Side-chain swaps in a nanobody against ribonuclease VapC

The target was ribonuclease VapC from Opitutae, possibly a single domain of it.

Target sequence: MTAHYHLDANVVLRFLRNDDPKQSPAAARLFARAKDGKVELSITAVTVAEIFYVLARIYKHARPEAASLILPLCQSAIVGVEQRHRVLDALHRVAKANVDFGDAYLAATAAEHGEQIASFDRDLQAFTDVTTVVPA

Starting nanobody, numbered sequentially like the target: QVQLVESGGGLVQPGGSLRLSCAASGFTISKYEMYWVRQAPGKGPEWLSHMYPSTDYAKYTDSVKGRFTISRDNAKNTLYLQMNSLKPDDTAVYYCVAKDIFEPGLEYWGQGTQVTVSS

Every structure and outcome here reflects a computed view of the interface, and none was measured in a laboratory.

The first variant carried Phe102→Val in the nanobody's CDR3, and predicted binding deteriorated sharply from the starting design. The phenylalanine had rested against a hydrophobic patch formed by the target's Phe15, Phe31, Leu73, Ser76 and Ile78. With valine, the nanobody could not be placed reliably. Valine is also nonpolar, but was probably too short to cover the patch.

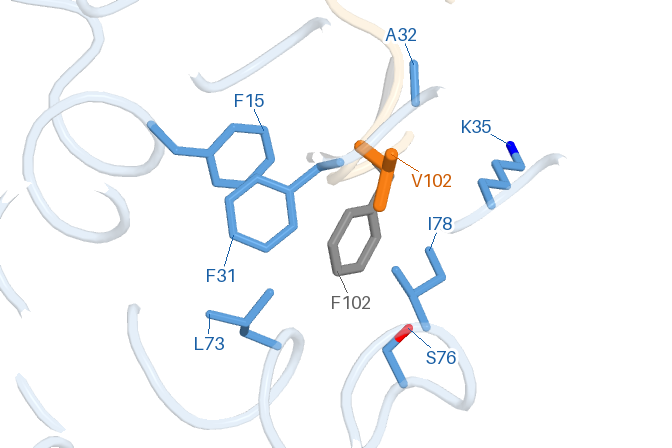
Phe102→Val near target Phe15, Phe31, Leu73 and Ile78, with the old side chain gray, the new one orange and target residues blue. Each close-up shows one of several predicted models, with close polar atoms joined by dashes; the text counts only contacts that most of the models share.

Owing to Tyr57→Lys in CDR2, the modelled complex weakened greatly. The tyrosine had lain against the target's Pro64 and Glu65, whereas the variant had no dependable binding position. A positive charge near a glutamate looks attractive, but a flexible lysine presumably could not replace a flat ring against proline.

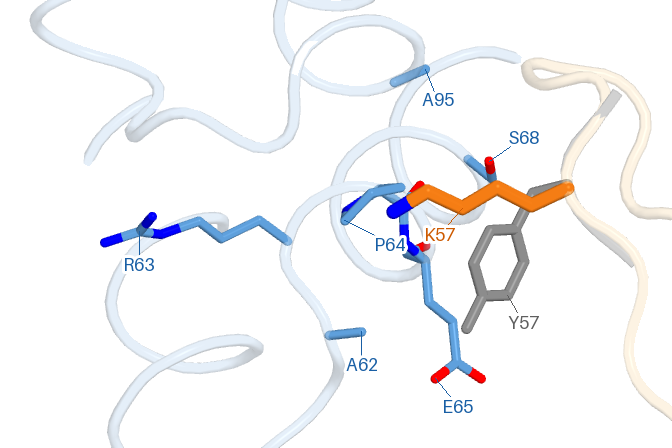
Tyr57→Lys, laid onto the earlier design's pose, near target Pro64 and Glu65.

The Glu103→Asp variant, changed in CDR3, was compared with the best design so far, and its predicted binding was about equivalent. The glutamate had formed a salt bridge with the target's Lys35, which the shorter aspartate only grazed. Meanwhile the nanobody's Phe102 gained contact with target Pro72. Either the bridge mattered little or the new contact offset its loss, and the swap was not kept.

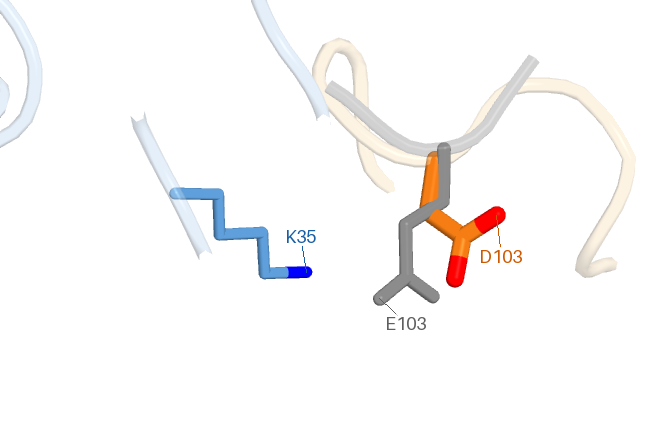
Glu103→Asp beside target Lys35.

Between the best design so far and a variant with Tyr57→Arg and Glu103→Tyr, the former was predicted to bind far better. The swaps removed both the ring beside target Pro64 and Glu65 and the charge paired with target Lys35, and no trustworthy complex emerged. Their effects could not be separated, though the first echoed the lysine result.

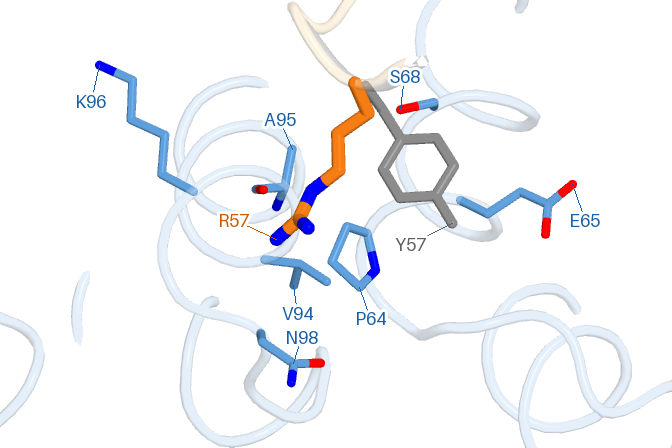
Tyr57→Arg, laid onto the earlier design's pose, near target Pro64 and Glu65.

The swap Thr55→Asn in CDR2 greatly weakened predicted affinity. The threonine had hydrogen-bonded to the target's Ser68 and nestled against that residue and Ala95. Asparagine can also form hydrogen bonds, yet it left the nanobody's placement uncertain. The site may depend on threonine's compact pairing of a hydroxyl and a methyl group.

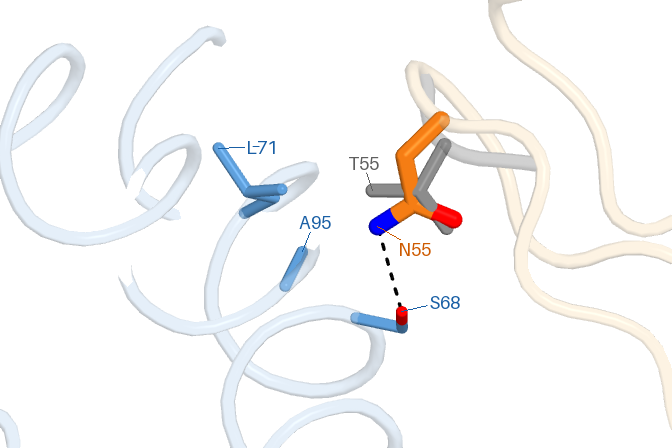
Thr55→Asn near target Ser68, Leu71 and Ala95.

Next came Ile101→Ser in CDR3, and the result was a looser predicted binder than the best design so far. The isoleucine had touched the target's Pro72, while the serine variant gave no reliable contacts to inspect. A small polar residue probably offered too little nonpolar surface here.

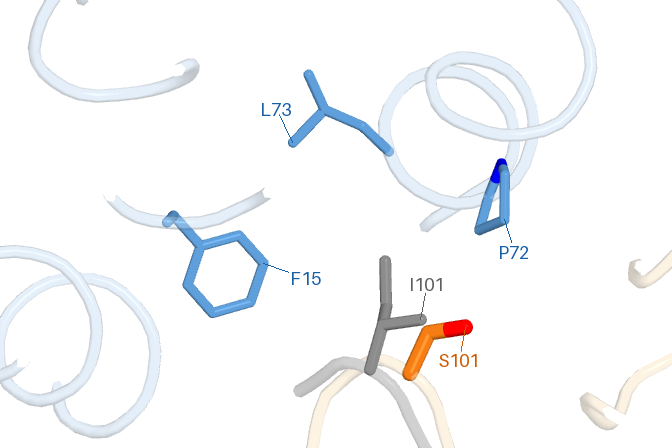
Ile101→Ser near target Phe15, Pro72 and Leu73.

With Tyr52→Arg in CDR2, predicted binding fell steeply. The tyrosine had done two jobs, hydrogen-bonding to the target's Glu65 and lying against Glu65, Ser68 and Leu69. The variant could not be positioned with confidence. Arginine might pair with the glutamate, but it likely fitted this helical surface less well than the ring.

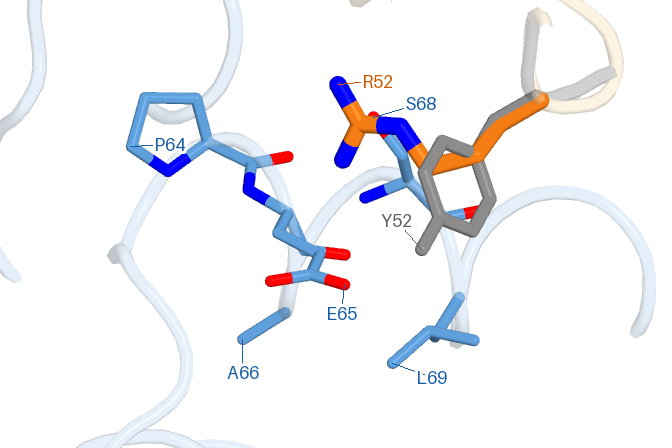
Tyr52→Arg, laid onto the earlier design's pose, near target Glu65, Ser68 and Leu69.

When Tyr57→Val was combined with Asp100→Glu in CDR3, the computed complex became much weaker. Before, the tyrosine had covered target Pro64 and Glu65 and the aspartate had made a salt bridge with target Lys35. Afterwards, the binding geometry was unresolved. The second swap preserved the charge, so the missing ring was a plausible cause, but neither swap was tested alone.

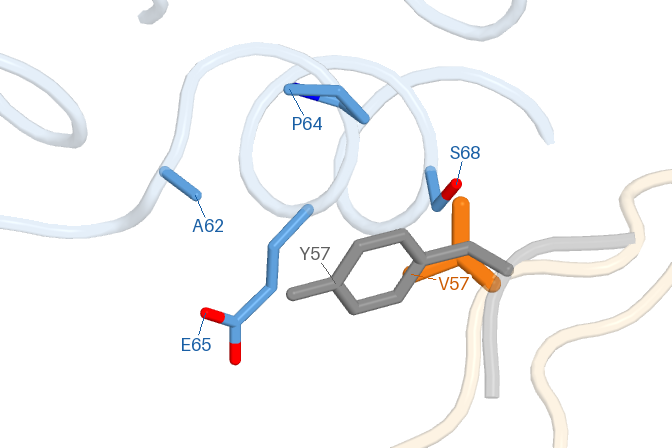
Tyr57→Val near target Pro64 and Glu65.

The Thr55→Met variant was judged far worse in predicted binding than the best design so far. Methionine lacks the hydroxyl that had bonded to target Ser68, and the variant found no convincing placement. Since a larger polar residue and a larger nonpolar one had both fared badly, the space by target Ser68 and Ala95 appeared to suit a small side chain.

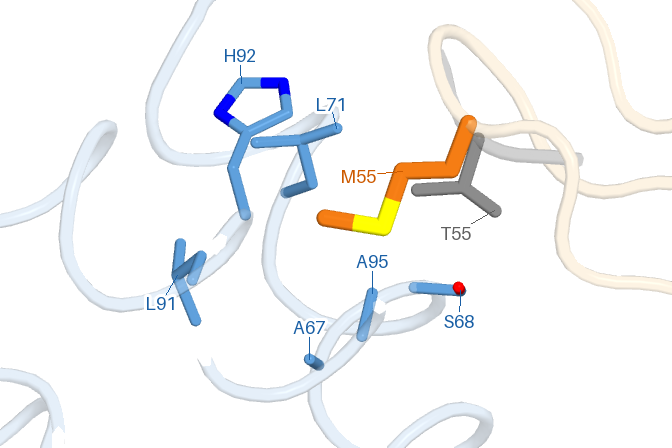
Thr55→Met near target Ser68, Leu71 and Ala95.

Of a variant with Tyr52→Gln and Ile101→Asp and the best design so far, the latter was by far the better predicted binder. The swaps took the ring away from target Glu65, Ser68 and Leu69 and put a charge where isoleucine had met target Pro72. The resulting complex was too uncertain to interpret, and either swap could have been responsible.

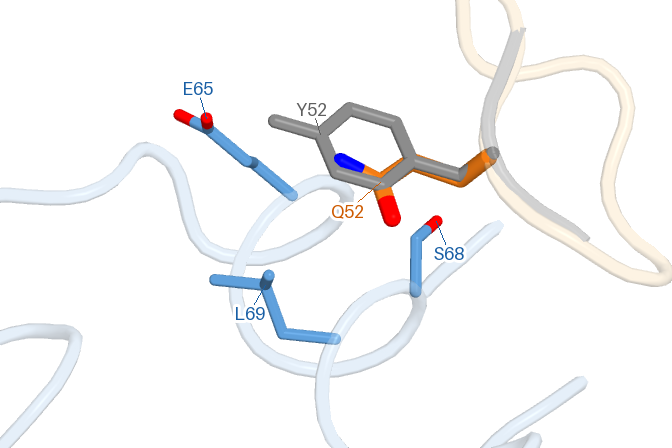
Tyr52→Gln, laid onto the earlier design's pose, near target Glu65, Ser68 and Leu69.

The swap Ile101→Leu improved predicted affinity. Isoleucine had reached only the target's Pro72, whereas leucine also met Phe15, Leu16 and Leu73. The two residues are isomers, but leucine branches farther from the backbone, which probably let it extend into the hydrophobic patch beside the nanobody's Phe102. This variant became the best design so far.

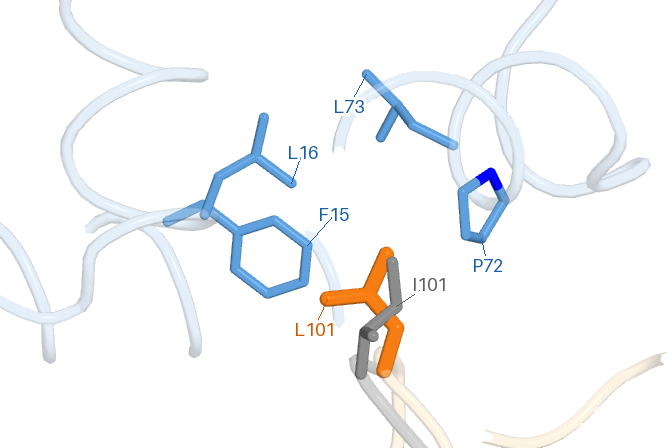
Ile101→Leu near target Phe15, Leu16, Pro72 and Leu73.

On this Leu101 background, Phe102→Asn produced a far looser predicted binder. The ring's contacts with target Phe15, Phe31, Leu73, Ser76 and Ile78 gave way to an unreliable placement. A small polar amide is a poor partner for such a surface, and together with valine, it suggested that the position needed hydrophobic bulk.

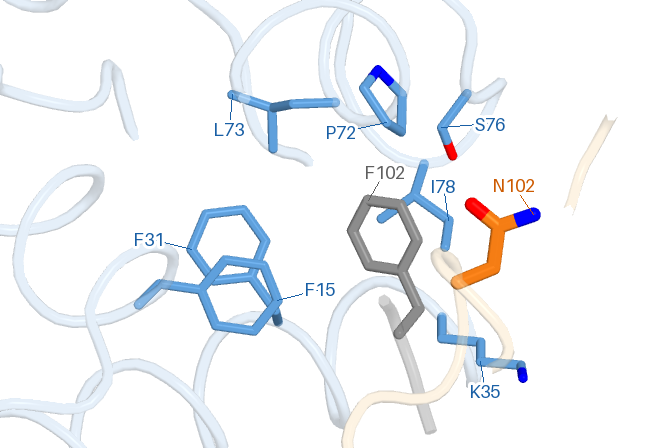
Phe102→Asn, laid onto the earlier design's pose, near target Phe15, Phe31, Leu73 and Ile78.

With Ser54→Pro in CDR2, predicted binding dropped far below that of the best design so far. The serine had hydrogen-bonded to the target's Gln75, and the variant had no well-defined position on the target. Proline restricts the backbone, and directly after the nanobody's Pro53 it may have distorted the loop, so the result said little about the hydrogen bond itself.

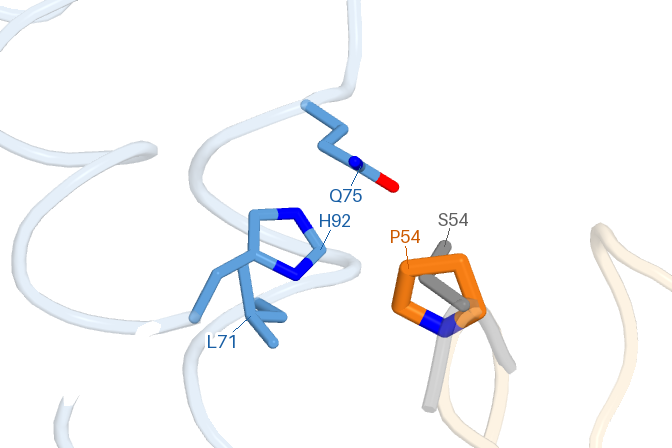
Ser54→Pro near target Leu71, Gln75 and His92.

Owing to Tyr57→His, the modelled complex weakened markedly, and no credible arrangement replaced the contacts with target Pro64 and Glu65. Histidine is aromatic, but smaller and more polar than tyrosine. Every replacement tried here was consistent with a need for a large, flat ring.

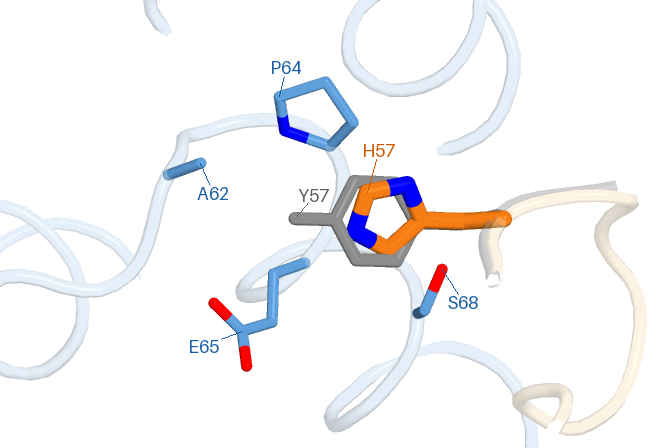
Tyr57→His near target Pro64 and Glu65.

A variant with Leu101→Phe and Glu103→Asp was judged about equal to the best design so far in predicted binding. Phenylalanine touched the same target residues as leucine, namely Phe15, Leu16, Pro72 and Leu73, while aspartate lost the bridge to Lys35. Because Glu103→Asp alone had been roughly neutral, the ring seemed tolerated without adding anything. Neither swap was carried forward.

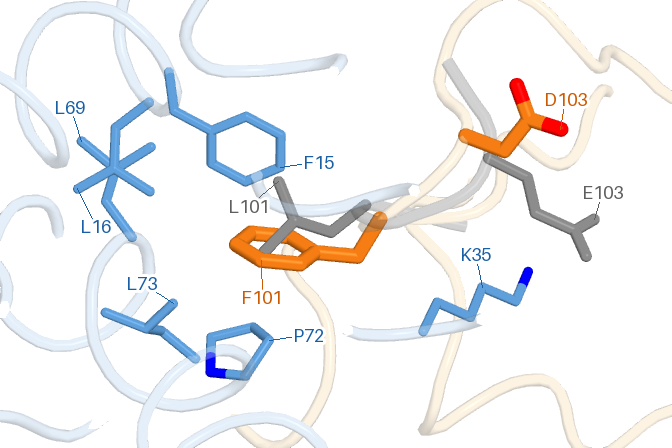
Leu101→Phe and Glu103→Asp near target Phe15, Leu16, Lys35, Pro72 and Leu73.

Between the best design so far and its Ser54→Leu variant, the better predicted binder was the variant. Serine's hydrogen bond to target Gln75 disappeared, and leucine instead lay against the target's Leu71, Pro72 and Gln75. The added nonpolar contact apparently outweighed the bond, which supported a backbone explanation for the proline result. Leu54 was kept alongside Leu101.

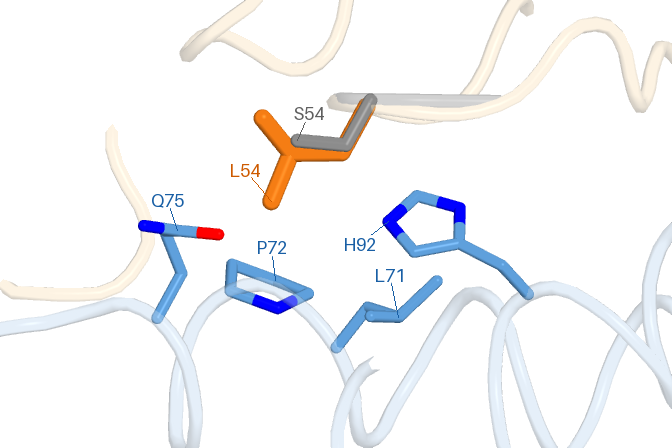
Ser54→Leu near target Leu71, Pro72 and Gln75.

The paired CDR1 swaps Ser30→Asn and Glu33→Gln improved predicted affinity. Neither position held a steady contact with the target before or after, and the nanobody's Leu54 even lost touch with target Pro72. The contacts therefore did not explain the gain, and neither swap could be credited alone. Both were kept.

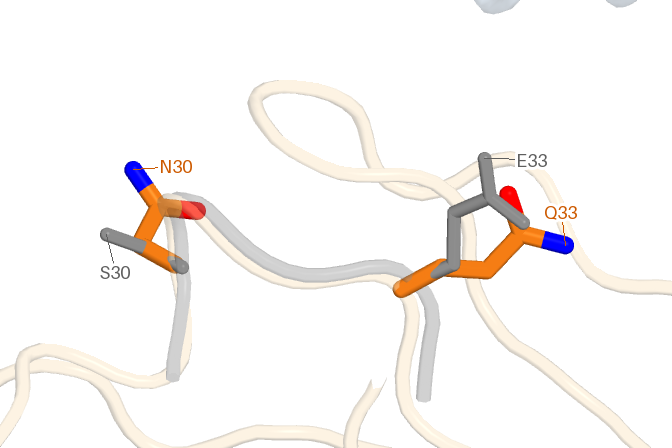
Ser30→Asn and Glu33→Gln, with no target residue close enough to be drawn.

The best design overall thus carried Ser30→Asn, Glu33→Gln, Ser54→Leu and Ile101→Leu. It was predicted to bind far better than the starting nanobody, with a confidently modelled interface.

Final sequence: QVQLVESGGGLVQPGGSLRLSCAASGFTINKYQMYWVRQAPGKGPEWLSHMYPLTDYAKYTDSVKGRFTISRDNAKNTLYLQMNSLKPDDTAVYYCVAKDLFEPGLEYWGQGTQVTVSS

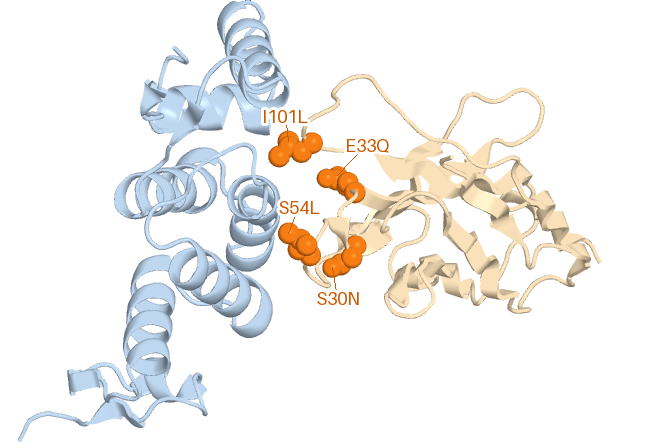
The whole final complex, with the target pale blue, the nanobody pale orange and the side chains that differ from the start as orange spheres.

Taken together, the predictions favored large hydrophobic residues in CDR3, with Phe102 and Leu101 covering the target patch around Phe15, Leu16, Phe31, Pro72, Leu73 and Ile78. In CDR2 they favored Tyr52 and Tyr57 against the target helix from Pro64 to Leu69, a compact Thr55 bonded to target Ser68, and Leu54 against target Leu71 and Gln75. The nanobody's Pro53 touched target Pro72 and its Lys59 paired with target Glu65, but neither was varied.

Salt bridges to target Lys35 seemed less important, since the one from Glu103 could be lost at little predicted cost and the one from Asp100 was absent from the final interface. The predictions disfavored small or polar residues at nanobody positions 101 and 102, longer side chains at 55, proline at 54, and trading either CDR2 tyrosine for a positive charge, even beside a target glutamate.